Q: The target is a bacterial RNA 2',3'-cyclic phosphodiesterase: MFLALWPPPELATRLHRVATQQFADQHARCLTAAQIHLTLFYLGPSDTEQRRCAEKVATTLETPPFTLALSRLGHWPRPRVGWIAPEESPLGLITLVSRLQPGLGECGFRIDSRPWQAHLTLVRKLRRPPLSEAIEQPLLWPVSEFVLVESRTRPTGVEYRILQRWPLNDQDLRENHRLC

The starting design is a 67-residue minibinder: QEEEEDDEEEEDFYEYFLEEFQEMFIDLAEEGDPEVALEIIEAFLDEDNPLADEVIDLFLYFFGPQV

Modelled complex:
């Protein structure tokens, strides 16, 4: 299981098109629109108690929505992965990750404390860099939720199932509404 | 009493090995040296293995900022 940001279908289709247009390698395998996502936390195999704990943490969390501007293209040669990323992580994304981390640690998950670096995998088995280091017009992703996902390995590849969704809330607007 | 469908046997096999790779990558990440993990995933890249995608994604999660 893992926590993620999952692109809406229209954005996922555009991301798939970026994969096919920007990565000219006949050996590479593009992710389908249904497979493209941004991983927040890998939770791994979890018992019912750990899963319930993670769901409670996510349900009680309040963080503002934000927009990702996806523009930067890259290649990690040794894992042979092509990716897209924002030029900079927006404050809202940094806040979301920072606020999830302590609660997930209390649930017994081994949470990575290294610097966060967001990316979306677009292609696998890639042997060449992308045609450009950036797309000309950033793909805008207004993020208003995050998800819990289950992965299943099949002979034909990995399948993803969204188990639960949580909205992001604008805490600051609600506080300005009530001055006490 | 009739047995259920057999598709679960193959999924249980993959899940078992993925758990083993997760534990190994967690331990390697705590050691702070990505080179052993890189050698492991490079061996998967040379194989036609259904687990390769997930093992590589697991590597990218633990070591992505270091590559």
């Amino acid at each position: 299981m893992f926590l993620a940001l999952w692109p809406p279908p229209e954005l996922a289709t555009r991301l798939h098109r970026v994969a096919t247009q920007q990565f000219a390698d006949q050996h590479a395998r593009c992710l389908t629109a249904a497979q493209i996502h941004l991983t927040l936390f890998y939770l791994g195999p979890s018992d019912t108690e750990q899963r319930r704990c993670a769901e409670k943490v996510a349900t009680t969390l309040e963080t503002p929505p934000f927009t990702l501007a996806l523009s930067r293209l890259g290649h990690w040669p040794r894992p042979r992965v092509g990716w897209i990323a924002p030029e900079e992580s927006p404050l809202g994304l940094i806040t979301l990750v920072s606020r999830l981390q302590p609660g997930l640690g209390e649930c017994g998950f081994r949470i990575d404390s290294r610097p966060w670096q967001a990316h979306l995998t677009l292609v696998r088995k890639l042997r060449r860099p992308p045609l450009s280091e950036a797309i000309e017009q950033p793909l805008l992703w207004p993020v208003s939720e995050f998800v819990l996902v289950e992965s299943r390995t099949r002979p034909t590849g990995v399948e993803y199932r969204i188990l639960q969704r949580w909205p992001l809330n604008d805490q600051d607007l609600r506080e300005n509404h009530r001055l006490c | 009493q009739e047995e259920e469908e057999d598709d679960e046997e193959e999924e249980d096999f993959y899940e078992y090995f993925l758990e083993e790779f997760q534990e190994m990558f967690i331990d390697l990440a705590e050691e702070g040296d990505p080179e052993v993990a890189l050698e492991i995933i490079e061996a998967f890249l040379d194989e036609d293995n259904p687990l390769a995608d997930e093992v590589i994604d697991l590597f990218l999660y633990f070591f992505g900022p270091q590559v």

How does it sit?

A: Every structure and outcome here is computed, not measured. Binder helix 3 lies against target Y42, W76 and P79, with its D53 and D57 pairing with target R124. Acidic residues on helices 1 and 2 meet target R110 and R78, respectively.

Q: Binder L58 rests on target Y42. How is predicted binding affected by the replacement L58I?

A: Positively, so this becomes the baseline for the next round. I58 still meets Y42. Its branching may fit better, but the contacts don't explain the gain.

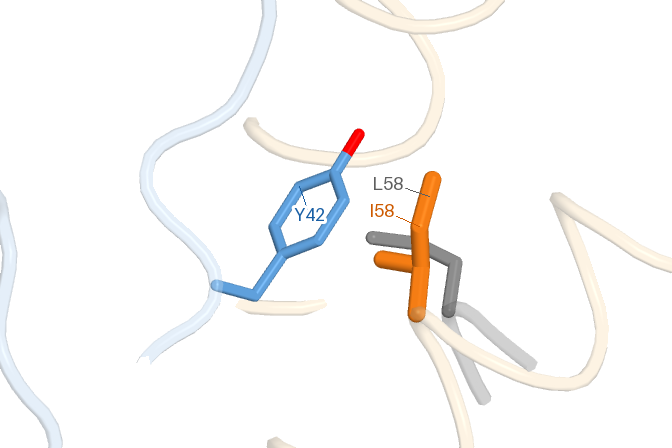
L58I beside target Y42, with the old side chain gray, the new one orange and target residues blue. Each close-up shows one of several predicted models, with close polar atoms joined by dashes; the text follows the consensus of the predictions, so the two can differ.

Q: Binder L38 touches target R78, L60 touches W76, P79 and V81, and V67 grazes P79. True or false: L38Q, L60W and V67W together strengthen binding.

A: False; predicted binding gets far weaker, and the baseline stays. W60 loses target V81, and binder E35 and E42 lose their salt bridges to R78. Tryptophan may be too bulky here, though no replacement is isolated.

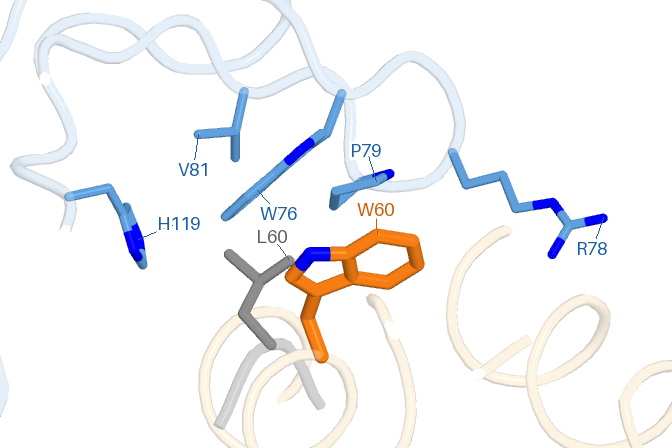
L60W among target W76, R78, P79, V81 and H119.

Q: Binder E11 now only brushes target R152. With E11A, would the complex be more or less stable?

A: About equally stable in the model, so E11 stays. Binder E8 and D12 form salt bridges to R152, suggesting that neighboring acids can stand in.

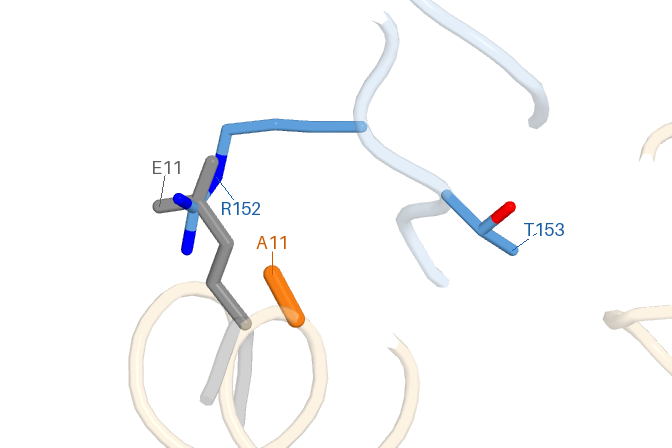
E11A near target R152 and T153.

Q: Binder D48, in a loop, pairs with target K125. Is D48E a gain-of-affinity replacement?

A: No, predicted affinity is essentially unchanged, and D48 stays. The longer glutamate finds no lasting partner, so that salt bridge probably contributes little.

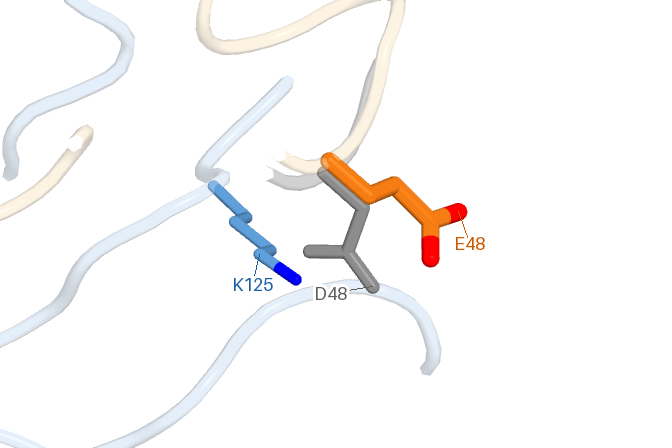
D48E near target K125.

Q: Binder Q22 touches target Y42, while E54 touches V158 and hydrogen-bonds to S151 and T153. Is binding preserved, improved or reduced following Q22Y and E54T?

A: Preserved, by prediction, and neither is kept. Y22 spreads across target Y42 through P45, while the shorter T54 loses the hydrogen bonds. The effects may cancel, or both may be small.

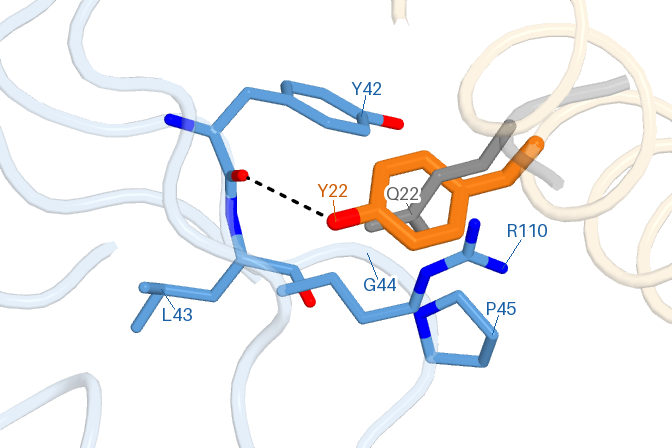
Q22Y with target Y42, L43, G44, P45 and R110.

Q: Near the binder's tail, G64 has no steady partner and V67 grazes target P79. How is binding affected by G64A and V67L?

A: Positively in the model, and both join the baseline. Each now rests on target W76. Covering that ring with nonpolar groups probably helps, and alanine may steady helix 3, but the credit can't be divided.

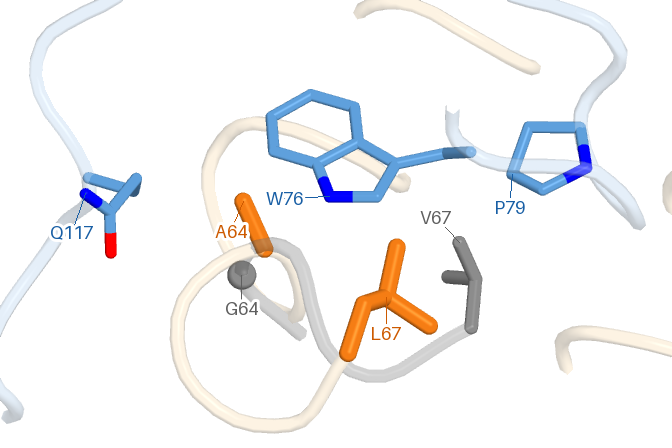
G64A and V67L with target W76, P79 and Q117.

Q: Binder E42 lies against target R78 in a salt bridge. True or false: E42Q strengthens binding.

A: False; predicted binding is essentially unchanged, so E42 stays. Neutral glutamine gives up the bridge, perhaps cheaply because binder E35 can also pair with R78.

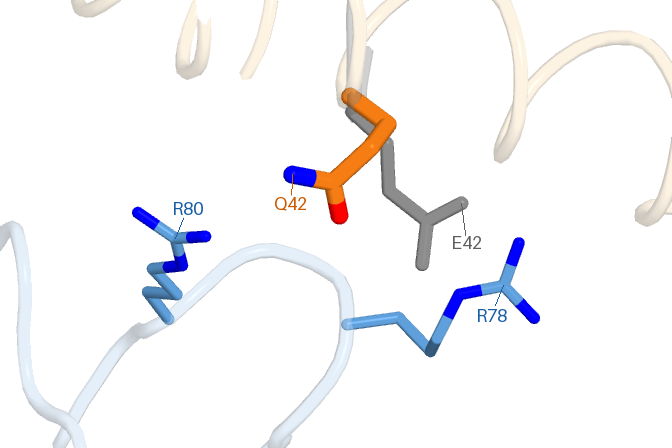
E42Q near target R78 and R80.

Q: Binder E23 pairs with target R110. Binder D53 bridges target R29 and R124, hydrogen-bonds to R124 and touches V158. With E23D and D53W, would the complex be more or less stable?

A: Far less stable, by prediction, so both are dropped. The binder can't be placed reliably, leaving its contacts unknown. Swapping an acid between arginines for a bulky ring is the likelier cause, though E23D may contribute.

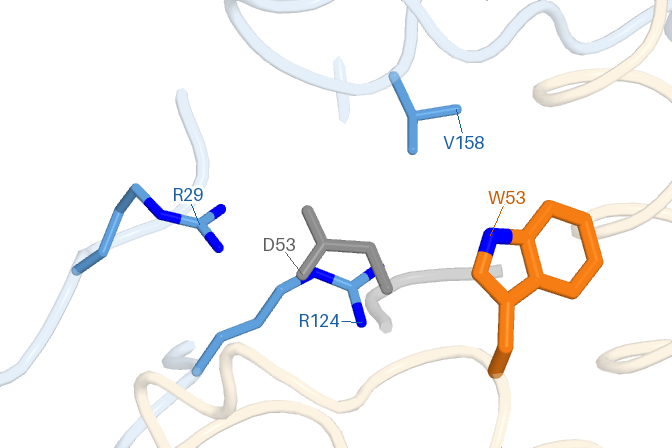
D53W overlaid on the earlier design's pose, with target R29, R124 and V158.

Q: Binder Q22 leans on target Y42. Is Q22D a gain-of-affinity replacement?

A: No, modelled affinity is about the same, and Q22 stays. D22 adds a hydrogen bond to Y42, possibly offset by the cost of stripping water from a charge.

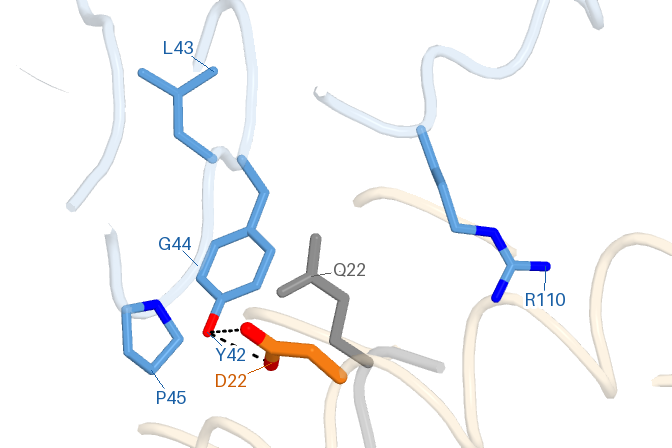
Q22D with target Y42, L43, G44, P45 and R110.

Q: Binder I26 touches target R110, P65 lies along P115, W116 and Q117, and Q66 skims R114. Is binding preserved, improved or reduced following I26A, P65G and Q66L?

A: Improved, by prediction, and all three enter the baseline. A26 still meets R110, G65 and L66 make only glancing contact, and binder Q22 gains a hydrogen bond to target L43's backbone. Less bulk at 26 or losing the rigid proline may let the helices settle, but neither is tested alone.

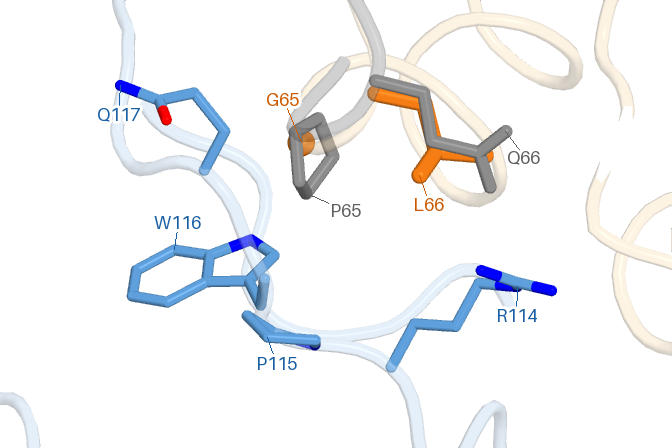
P65G and Q66L with target R114, P115, W116 and Q117.

Q: Binder Q22 now engages target Y42 and L43. How is binding affected by Q22H?

A: It isn't, really, in the model, so Q22 remains. Histidine keeps the Y42 contact without the L43 hydrogen bond, which suggests that bond is dispensable.

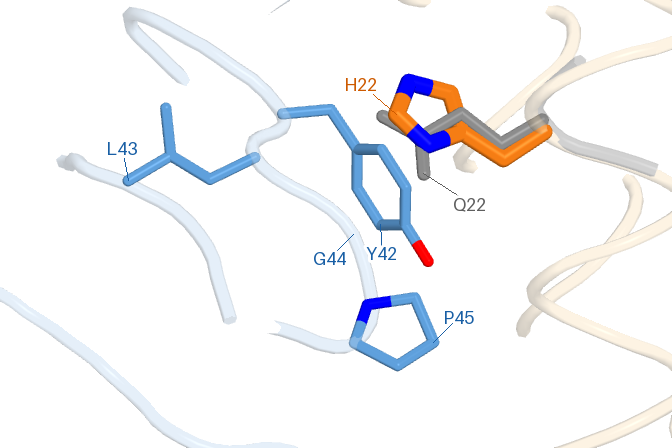
Q22H with target Y42, L43, G44 and P45.

Q: Binder L45, on helix 2, sits against target P79 and R80. True or false: L45V strengthens binding.

A: False; computed binding is essentially unchanged, and L45 stays. Valine reaches the same residues, so a smaller nonpolar group seems sufficient.

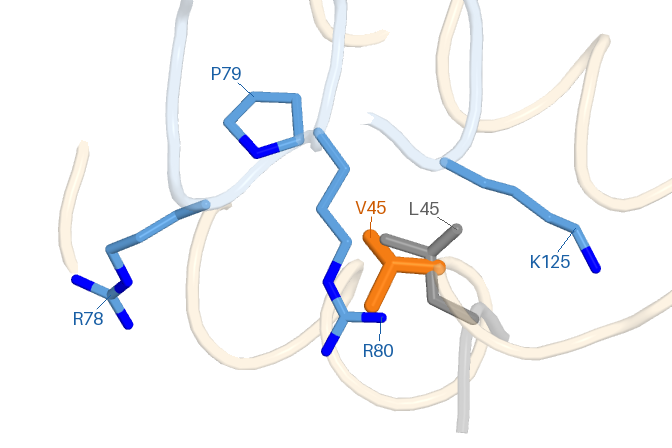
L45V with target R78, P79, R80 and K125.

Q: Binder E11 now pairs with target R152, while Q22 meets Y42 and L43, and L45 meets P79 and R80. With E11A, Q22H and L45V combined, would the complex be more or less stable?

A: About equally stable, by prediction, so the baseline holds. V45 keeps its partners, while A11 and H22 touch the target only lightly. New contacts from binder E10 and Y14 around target P155 may compensate.

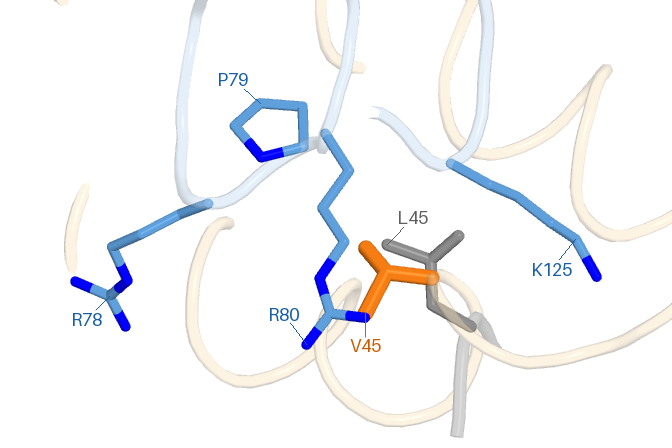
L45V in the combined variant, with target R78, P79, R80 and K125.

Q: Given binder E11's salt bridge to target R152 in this baseline, is E11A alone a gain-of-affinity replacement?

A: No, expected affinity is again about unchanged, and E11 stays. Alanine merely brushes R152, so the bridge appears optional.

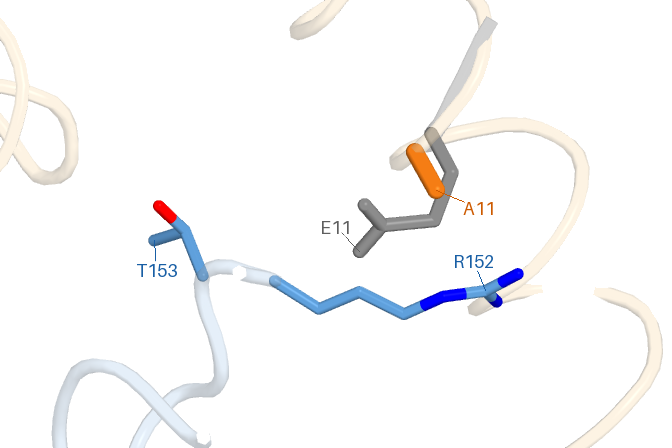
E11A beside target R152 and T153.

Q: Binder Q22 meets target Y42 and L43, and L67 covers W76. Is binding preserved, improved or reduced following Q22Y and L67W?

A: Reduced in the model, so neither is kept. Y22 adds target G44 and R110, and W67 adds P79, but binder E11 loses R152 and L38 loses P79. Since Q22Y was tolerated alongside E54T, suspicion falls on the bulky W67, without proof.

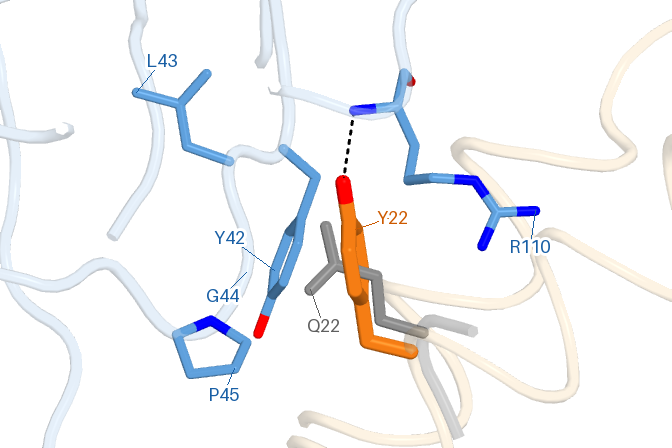
Q22Y beside target Y42, L43, G44, P45 and R110.

Q: Binder I41 touches target P79, and F62 touches D112. How is binding affected by I41F and F62I?

A: Negatively, by a large predicted margin, and both are dropped. F41 still meets P79 and I62 shifts to R114, while binder L38 loses P79 and L45 loses R80. A ring at 41 may crowd helix 2, though losing the ring at 62 could matter too.

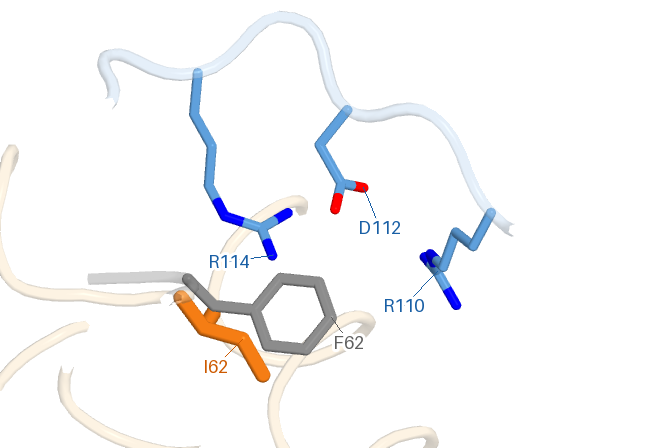
F62I with target R110, D112 and R114.

Q: Which design comes out best overall?

A: The one carrying I26A, L58I, G64A, P65G, Q66L and V67L. Its interface is confidently modelled, and it is predicted to bind far better than the start: QEEEEDDEEEEDFYEYFLEEFQEMFADLAEEGDPEVALEIIEAFLDEDNPLADEVIDIFLYFFAGLL

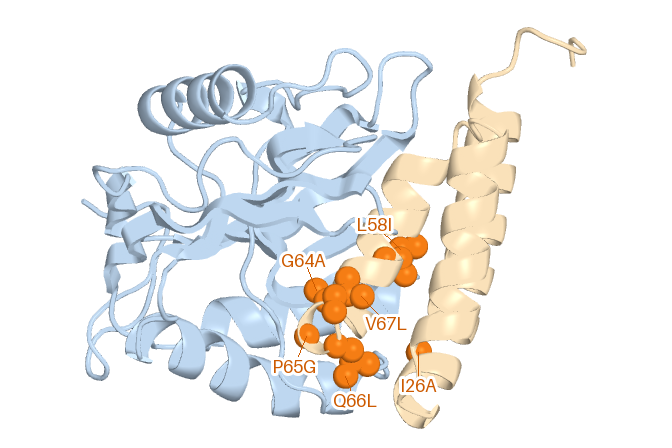
The final complex, with the target pale blue, the binder pale orange and side chains that differ from the start as orange spheres.

Q: What does this target want from a binder?

A: The predictions favor a nonpolar core bordered by acids. Binder I58 and Y61 meet target Y42; I41, L45, F59 and L60 gather around target P79; and A64 and L67 cover target W76. Alanine at 26, glycine at 65 and leucine at 66 are favored as a set.

Among the binder's acids, D53 and D57 face target R124, while E23, D27 and E30 face R110. The salt bridges from binder positions 11, 42 and 48 look individually expendable, and position 22 accepts varied side chains without gain.

The predictions argue against adding large rings at binder positions 41, 53, 60 and 67. Every variant with one fares worse, although each also carries other replacements.